# Side-chain edits in a minibinder against a Salipaludibacillus histidine phosphatase family protein

The target is a histidine phosphatase family protein from Salipaludibacillus, and the sequence used may represent only one domain. The site is a largely hydrophobic helix, the loop leading into it, and a nearby group of basic residues.

Target sequence: MRIALIRHGESHHRDDSPVTKAQLSWWIKIYNQSGVRETEIFPTDTIKAMTMSSFIVTSDLKRAIDSAALLKPDSNRRSDSLFREAELPVPYFIPSWLKMRPALWLVLLRCLWLVGVTKGCESLREAETRAEKAAAKLISYAEKEGSVVLVGHGVFNRLIAKQLRKKGWRGNKKTKTTHWSCTMYDNELNGDSVGP

Starting binder, 92 residues: HFEEALEALLEAASSGSFFDFYFDALNPSGSSAAAAARRYARRLRDDDDDDDLLAALDALEDMDDDEERRRFVFEFLAFLLARERQRDEHDA

Predicted starting complex, target first:
Amino acid sequence: MRIALIRHGESHHRDDSPVTKAQLSWWIKIYNQSGVRETEIFPTDTIKAMTMSSFIVTSDLKRAIDSAALLKPDSNRRSDSLFREAELPVPYFIPSWLKMRPALWLVLLRCLWLVGVTKGCESLREAETRAEKAAAKLISYAEKEGSVVLVGHGVFNRLIAKQLRKKGWRGNKKTKTTHWSCTMYDNELNGDSVGP
Amino acid sequence: HFEEALEALLEAASSGSFFDFYFDALNPSGSSAAAAARRYARRLRDDDDDDDLLAALDALEDMDDDEERRRFVFEFLAFLLARERQRDEHDA
Repeated sequence: MRIALIRHGESHHRDDSPVTKAQLSWWIKIYNQSGVRETEIFPTDTIKAMTMSSFIVTSDLKRAIDSAALLKPDSNRRSDSLFREAELPVPYFIPSWLKMRPALWLVLLRCLWLVGVTKGCESLREAETRAEKAAAKLISYAEKEGSVVLVGHGVFNRLIAKQLRKKGWRGNKKTKTTHWSCTMYDNELNGDSVGP
Repeated sequence: HFEEALEALLEAASSGSFFDFYFDALNPSGSSAAAAARRYARRLRDDDDDDDLLAALDALEDMDDDEERRRFVFEFLAFLLARERQRDEHDA
């Protein structure tokens, strides 16, 4: 049985002009409504995973849905909010006049999130609980279909992979993080899990 | 308080004297967390931001102490803000 975790492609929304935290909220809203830059060049492992899989799931965010459509246009796909990216906080103590490029904002806010500055958003612990549920659902799909591909997001795919490895799935400790990248997790059929 | 220190850092980063603040705050009490933070911050690229961010997340996950994690985050952000401001000044 195999589970493939793919990170979505590069967003159309690449405006890097400095923004305030209020403007960043608008930038993120546009980002979530944006598709991905079209490409015909994908990593070899990613193409192989999409070709060999009979079951494809995505995050319900547009960049994930559109990425899956580019990878395999004629496939039946299922989208689910369970696979959304981990949320980002907007702490009150950040000055309302401060402007930074969106990429730097995302780094700052993710770092704050990791150290527990999460008021008003899903915490790391809550995201880990959601990732356990997501991993269990992917395992259920892989048991039923033989294989499953998730087109999802960098941080949340990392959390899913951690849960898969805790459940005895074999694969890299850390997911690949570049756009379009694929990280594979495998487990033998239930008969193989009877040995130790 | 960590949030107050972060607010002061962000305010200093927006001023014209950020480099002086950055070097004064970080010298000479280099910790292993500060050294790690600088190493990861130097590796960040403008267009490949998530790869190096996830590497920094991995470093944070391996730390057992909340004060070390907060120090790493503070140093990491201070370095990134200094690099960003230096880029803006040279691009002008």

Every structure and binding outcome described here is computed, not measured. Each variant is built on, and compared with, the best design so far, called the parent. All edits are to the binder.

## Helix 4 and the basic edge of the site

The first variant is D47A+E61D. Binder Asp47, in a loop, only grazes target Arg14, while Glu61 in helix 4 forms a salt bridge with target Lys162. The binder's predicted hold on the target is essentially unchanged, and the parent stays. Ala47 brushes target Asp16, Arg101 and Ala103, and the shorter Asp61 still reaches Lys162, which may explain the tolerance.

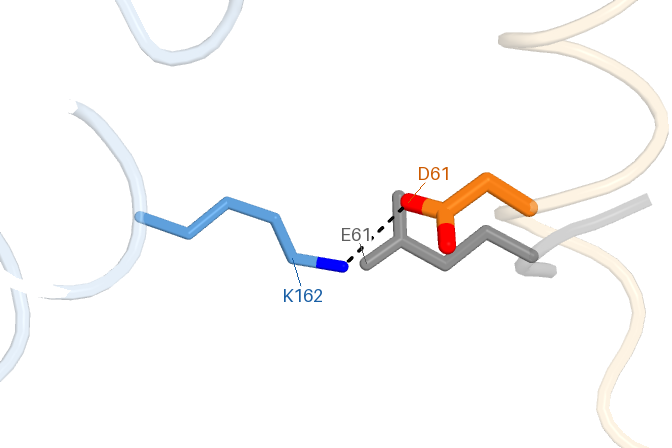
E61D beside target Lys162, with the old side chain gray, the new one orange and target residues blue. Each close-up shows one of several predicted models, with close polar atoms joined by dashes; the text follows the consensus of the predictions, so the two can differ.

D58E lengthens a helix 4 acid that pairs with target Arg158 and Lys174. Modelled binding holds steady, and the edit is set aside. Glu58 keeps the Lys174 salt bridge but loses the one to Arg158, at no evident cost in this background.

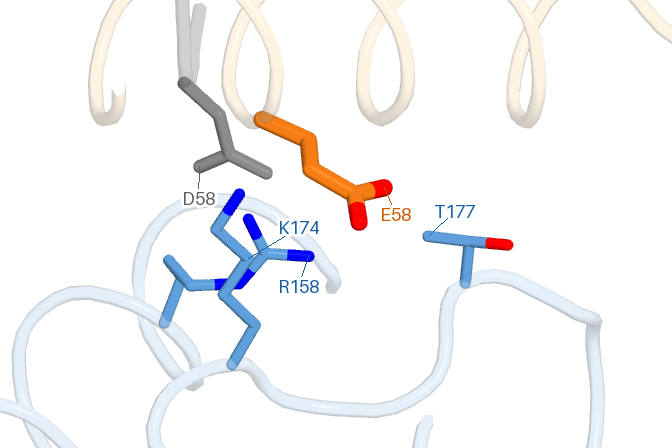
D58E with target Arg158, Lys174 and Thr177.

D51Q neutralizes a helix 4 residue that rests against target Thr178 and hydrogen-bonds to its backbone. The computed effect on binding is neutral, so the parent is kept. Gln51 makes no lasting target contact, suggesting that the original hydrogen bond contributes little.

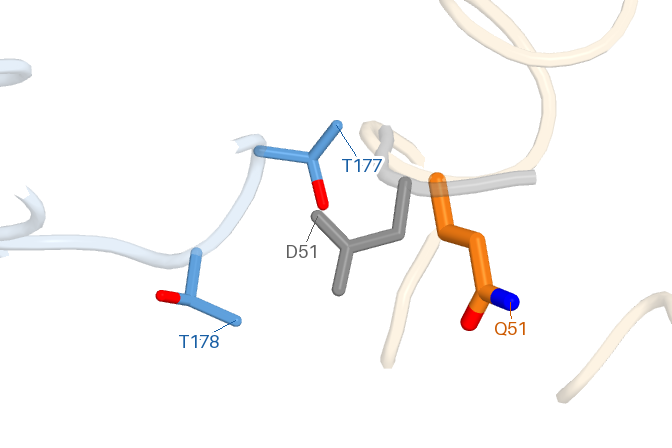
D51Q near target Thr177 and Thr178.

## Helices 4 and 5 along the target's hydrophobic helix

L60K puts a charge in place of a helix 4 leucine that lies against target Leu114. With this edit, predicted affinity slips, and it is discarded. The variant cannot be placed on the target with confidence, so its contacts are unknown. Lysine plausibly pays a penalty for shedding water beside a nonpolar side chain.

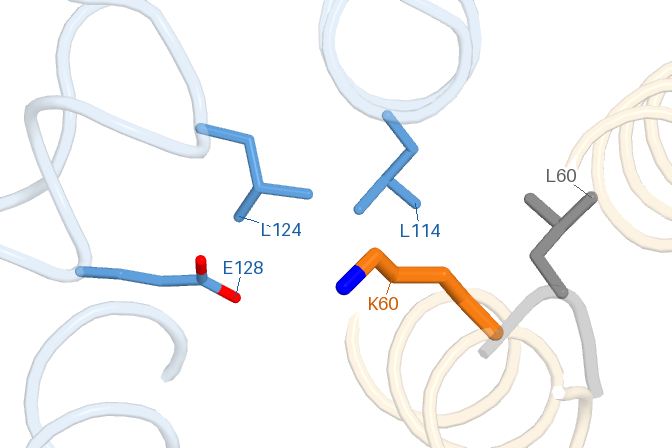
L60K with target Leu114, Leu124 and Glu128.

L81F enlarges a helix 5 residue that scarcely reaches target Met100. In the modelled complex, this variant binds more favorably than the parent and replaces it. Phe81 packs against both Met100 and Leu104 of the target, probably filling space that leucine leaves open. Nearby packing shifts too: binder Asp49 and Asp52 gain contacts with target Ala103 and Val107, respectively, while binder Phe76 loses Val107 and Leu80 loses Leu104.

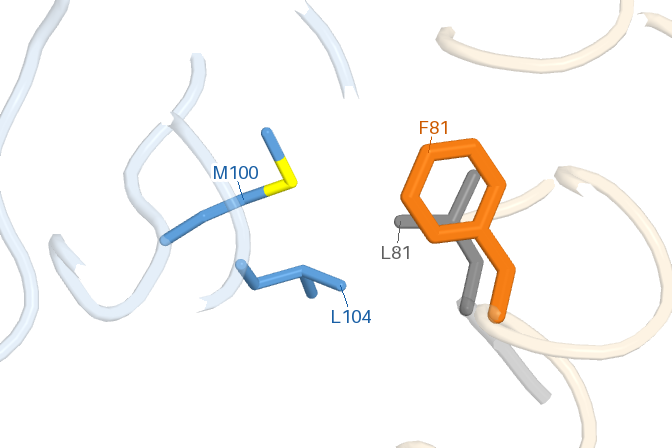
L81F beside target Met100 and Leu104.

F76L removes a helix 5 aromatic ring that sits against target Cys111. The variant is predicted to engage the target less strongly than the parent and is dropped. No reliable binding geometry emerges, but leucine may be too small to cover the same surface.

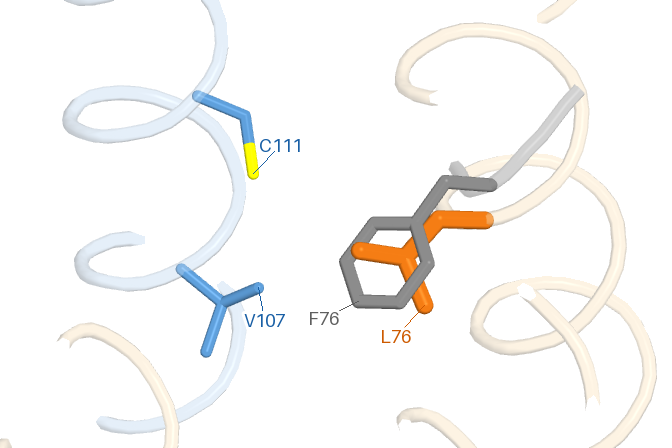
F76L with target Val107 and Cys111.

F2M+L53R alters binder Phe2 in helix 1, which contacts target Val115 and Val117, and Leu53 in helix 4, which lies along target Arg110. The computed hold on the target is far weaker, and neither edit is kept. The model of this complex is too uncertain to assign contacts. Arginine beside Arg110 could be repulsive, and methionine could pack less well than a ring, but the two effects cannot be separated.

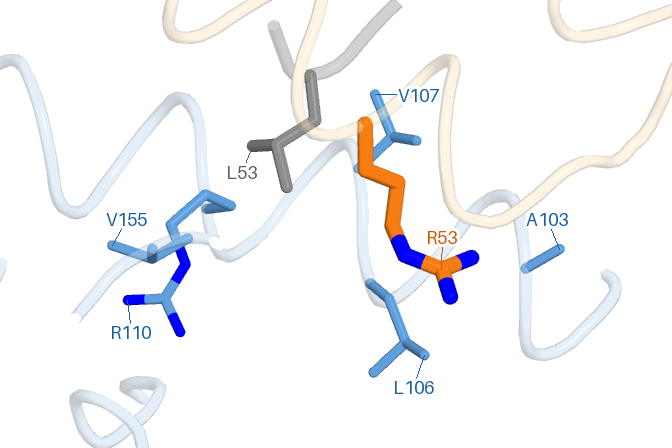
L53R among target Ala103, Leu106, Val107, Arg110 and Val155.

## Helix 4 and its neighbors, from Arg158 to Ala103 of the target

L54D introduces an acid where a helix 4 leucine touches target Thr177. Predicted binding improves, and this variant becomes the parent. Asp54 forms a salt bridge with target Arg158 and hydrogen-bonds to Thr177, including its backbone. Binder Arg69 also gains a hydrogen bond to the backbone of target Leu114. A short carboxylate appears to suit this polar, positively charged corner better than a hydrocarbon does.

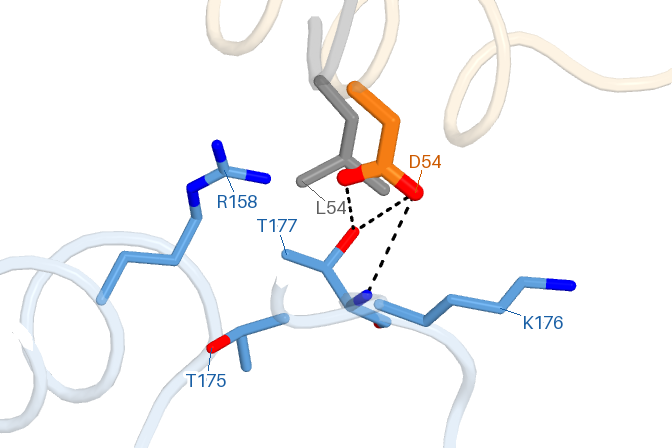
L54D with target Arg158, Thr175, Lys176 and Thr177.

L57H+R70K changes binder Leu57, which packs against target Leu114 and Arg158, and Arg70 in helix 5, which touches target Val115 and hydrogen-bonds to its backbone. The modelled effect is neutral, leaving the parent in place. His57 keeps both contacts and adds a hydrogen bond to Arg158, whereas Lys70 keeps the packing but loses its hydrogen bond. Binder Asp54 gains a salt bridge to target Lys174 and gives up a hydrogen bond to Thr177. These gains and losses may cancel.

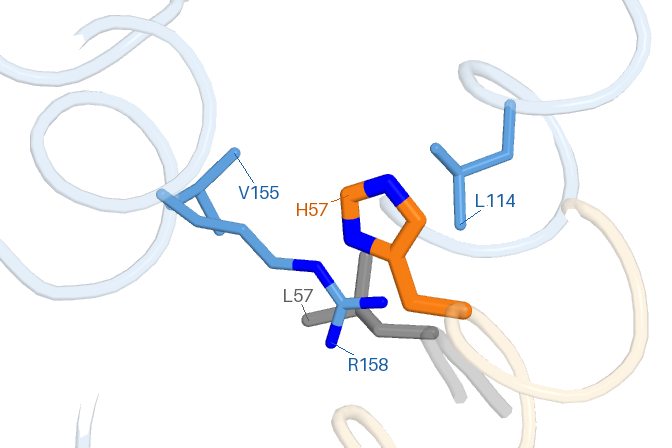
L57H with target Leu114, Val155 and Arg158.

E11M+D49Y+F76L spans three helices. Binder Glu11 skims target Pro95 and Trp97, and Phe76 now only brushes target Cys111. Binder Asp49 pairs with target Arg101 and touches Ala103, but also sits near the like-charged Asp16. Where these edits are made, predicted affinity falls steeply, and all are rejected. Met11 packs on Trp97, Tyr49 meets target Ala103, Leu104 and Val107, and Leu76 has no stable partner. Binder Arg69 loses its hydrogen bond, and Asp52 and Leu77 also lose contacts. F76L is a suspect, given its earlier result alone, but the other edits may contribute.

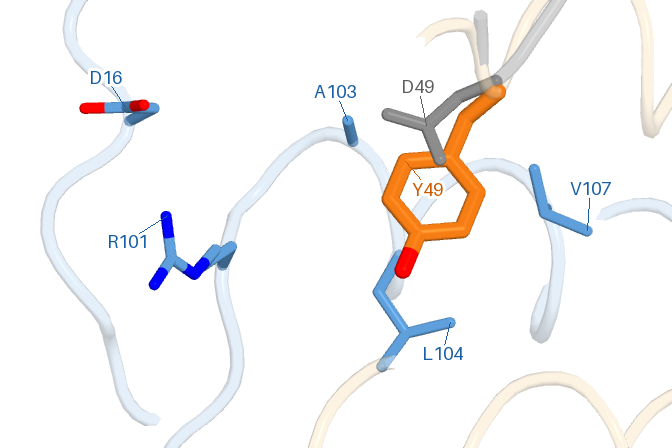
D49Y with target Asp16, Arg101, Ala103, Leu104 and Val107.

## Helix 1 and the polar positions of helices 4 and 5

S14G removes a small helix 1 side chain that rests on target Trp97. In the computed complex, the variant binds about as favorably as the parent, which is retained. Gly14 only grazes target Trp97 and Leu98, so the serine contact seems dispensable.

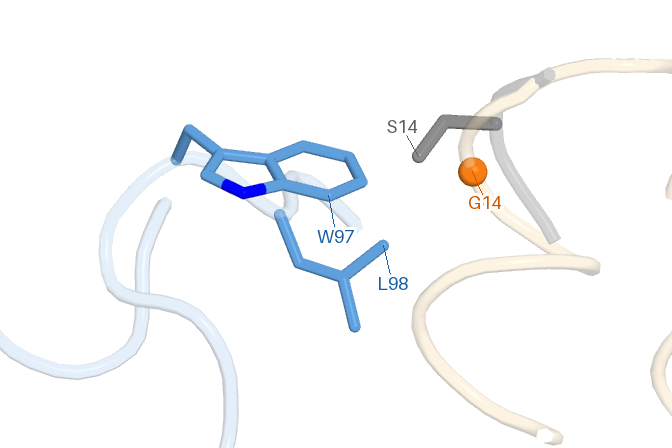
S14G near target Trp97 and Leu98.

D58E returns, now in a parent carrying Phe81 and Asp54, where Asp58 bridges to target Arg158 and lies against Lys174. The variant is predicted to engage the target less strongly and is not adopted. As before, Glu58 pairs with Lys174 and not with Arg158. These contacts do not explain why the same edit was neutral earlier, though its cost evidently depends on the background.

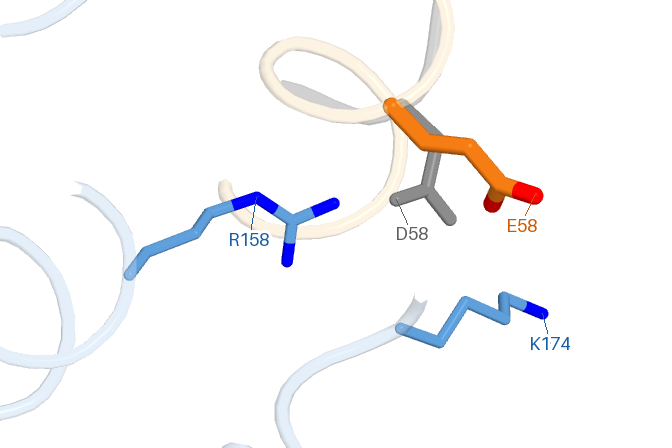
D58E with target Arg158 and Lys174.

E7A trims a helix 1 glutamate that leans on target Phe93. The modelled hold on the target is about the same, and the parent stays. Ala7 is almost out of contact with the ring, implying that this packing matters little.

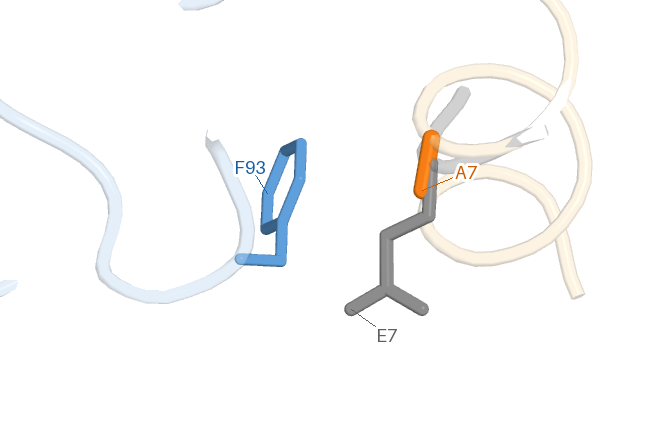
E7A beside target Phe93.

A13F+E61D changes binder Ala13 in helix 1, which has no consistent target contact, and Glu61, which now pairs with target Arg158. Computed binding improves, and both edits are carried forward. Phe13 reaches target Met100, and Asp61 bridges to both Arg158 and Lys162. Binder Leu10 gains target Phe93, while Asp54 loses its Arg158 salt bridge. Either the added nonpolar packing or the rearranged charge pairs could be responsible, since neither edit is tested alone.

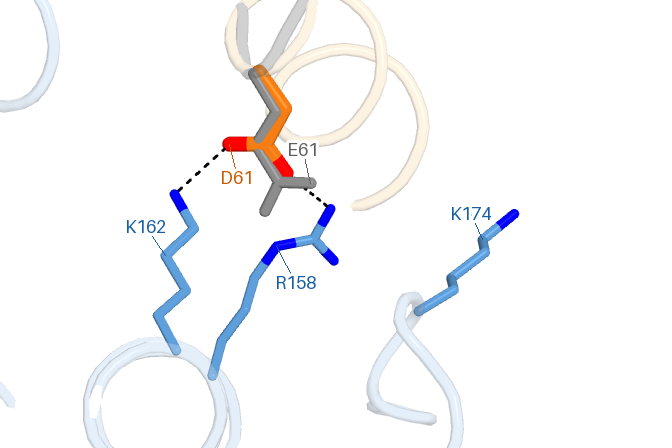
E61D with target Arg158, Lys162 and Lys174.

E11V+D49L+D50E replaces three binder acids. Glu11 lightly touches target Pro95 and Trp97, Asp49 contacts target Arg101 and Ala103 while lying near Asp16, and Asp50 pairs with target Arg7. The predicted effect on binding is positive, making this the new parent. Val11 remains peripheral, Glu50 keeps the Arg7 salt bridge, and Leu49 packs against target Ala103, Leu104 and Val107. Binder Asp54 now pairs with target Arg158 and Lys174, while binder Leu10 and Asp52 lose Phe93 and Val107, respectively. Trading a partly repelled charge for nonpolar packing at position 49 may help. However, Tyr49 reached the same residues in a much poorer variant, so those contacts alone guarantee nothing.

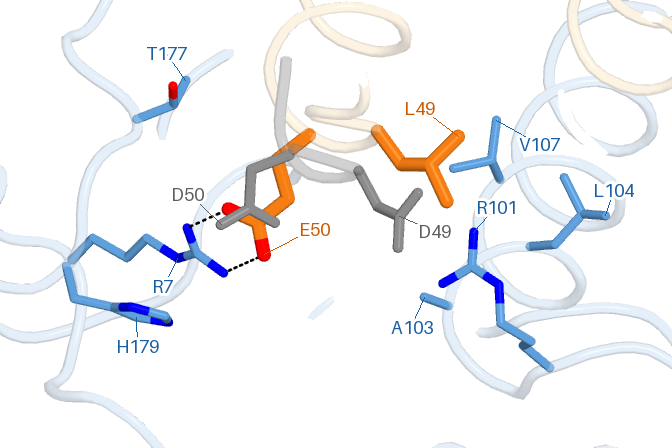
D49L+D50E with target Arg7, Arg101, Ala103, Leu104, Val107, Thr177 and His179.

E3S+R70N+E84I removes three binder charges. Glu3 hydrogen-bonds to target Tyr92 and touches Phe93, Arg70 lies on target Val115, and Glu84 in helix 5 pairs with target Arg101 while touching Leu104. With these edits, modelled affinity drops sharply, and none is kept. Each new residue retains its nonpolar partner, but the Tyr92 hydrogen bond and Arg101 salt bridge vanish. Helix 1 also repacks: binder Phe2 loses target Leu112 and Val117, and Leu10 trades target Pro95 for Leu108. The lost polar links and altered packing may both contribute.

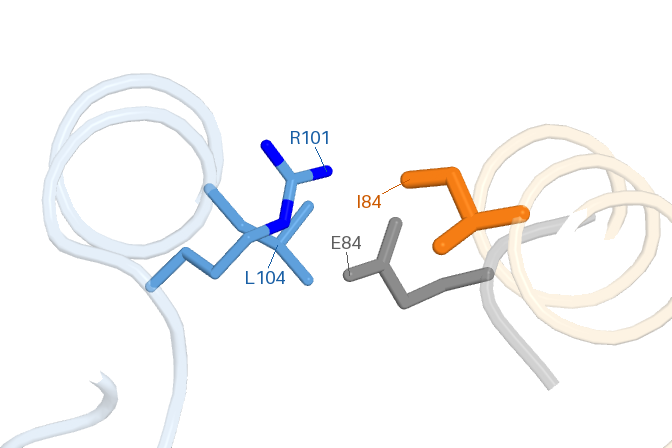
E84I beside target Arg101 and Leu104.

L53I+D54E+D61R falls entirely within helix 4. Binder Leu53 packs against target Val107 and Arg110, Asp54 pairs with target Arg158 and Lys174, and Asp61 pairs with target Arg158 and Lys162. In the predicted complex, the variant binds less favorably than the parent and is discarded. Ile53 preserves its packing, but Glu54 exchanges its salt bridges for a hydrogen bond to target Thr177, and Arg61 places a positive charge near Arg158. Poorer charge complementarity is the likely cause, although no single edit can be blamed.

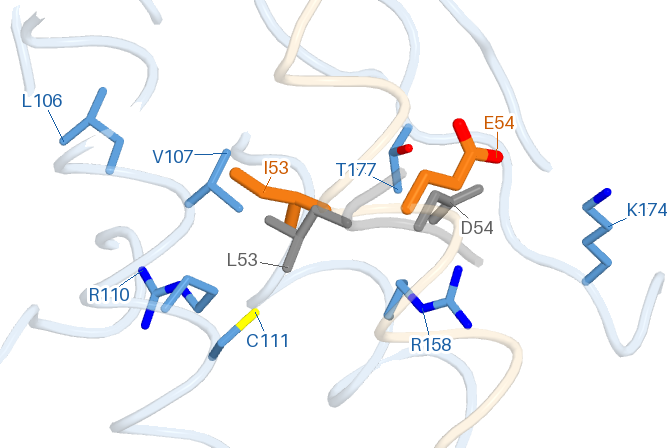
L53I+D54E with target Leu106, Val107, Arg110, Cys111, Arg158, Lys174 and Thr177.

## The interface as a whole

The best design carries E11V+A13F+D49L+D50E+L54D+E61D+L81F. It is predicted to bind far better than the starting binder, and its interface is modelled with confidence.

Final binder sequence: HFEEALEALLVAFSSGSFFDFYFDALNPSGSSAAAAARRYARRLRDDDLEDDLDAALDALDDMDDDEERRRFVFEFLAFLFARERQRDEHDA

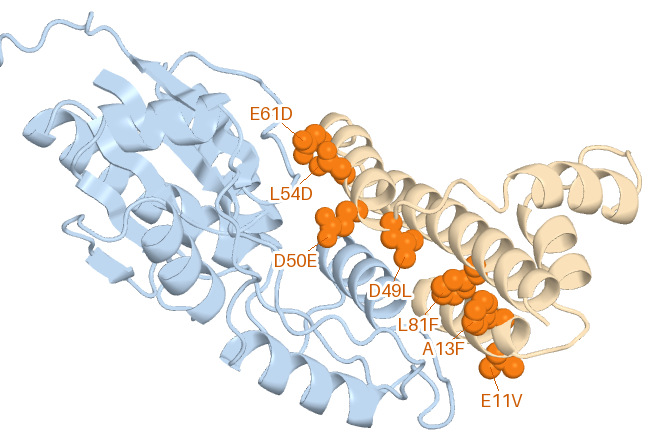
The final complex, with the target pale blue, the binder pale orange and side chains that differ from the start as orange spheres.

The predictions favor broad nonpolar coverage of the target from Phe93 to Val117. Single edits support phenylalanine at binder position 81, against target Met100 and Leu104, phenylalanine at 76, against Cys111, and leucine at 60, against Leu114. Binder Phe2, Phe13, Leu49 and Leu53 extend this surface, though their evidence comes from combined edits. Leu6, Leu10, Val73 and Leu77 also line it but are untested.

At the target's basic edge, the predictions favor short acids: aspartates at binder positions 54, 58 and 61, facing Arg158, Lys162 and Lys174. Binder Glu3 and Glu84 appear worth keeping for their links to target Tyr92 and Arg101, while positions 7, 14 and 51 tolerate the edits tried. The modelled results argue against shrinking Phe76, lengthening Asp58 in the improved background, or placing a positive charge at 60. More tentatively, they disfavor glutamate at 54 and arginine at 53 or 61, where it would face arginines of the target.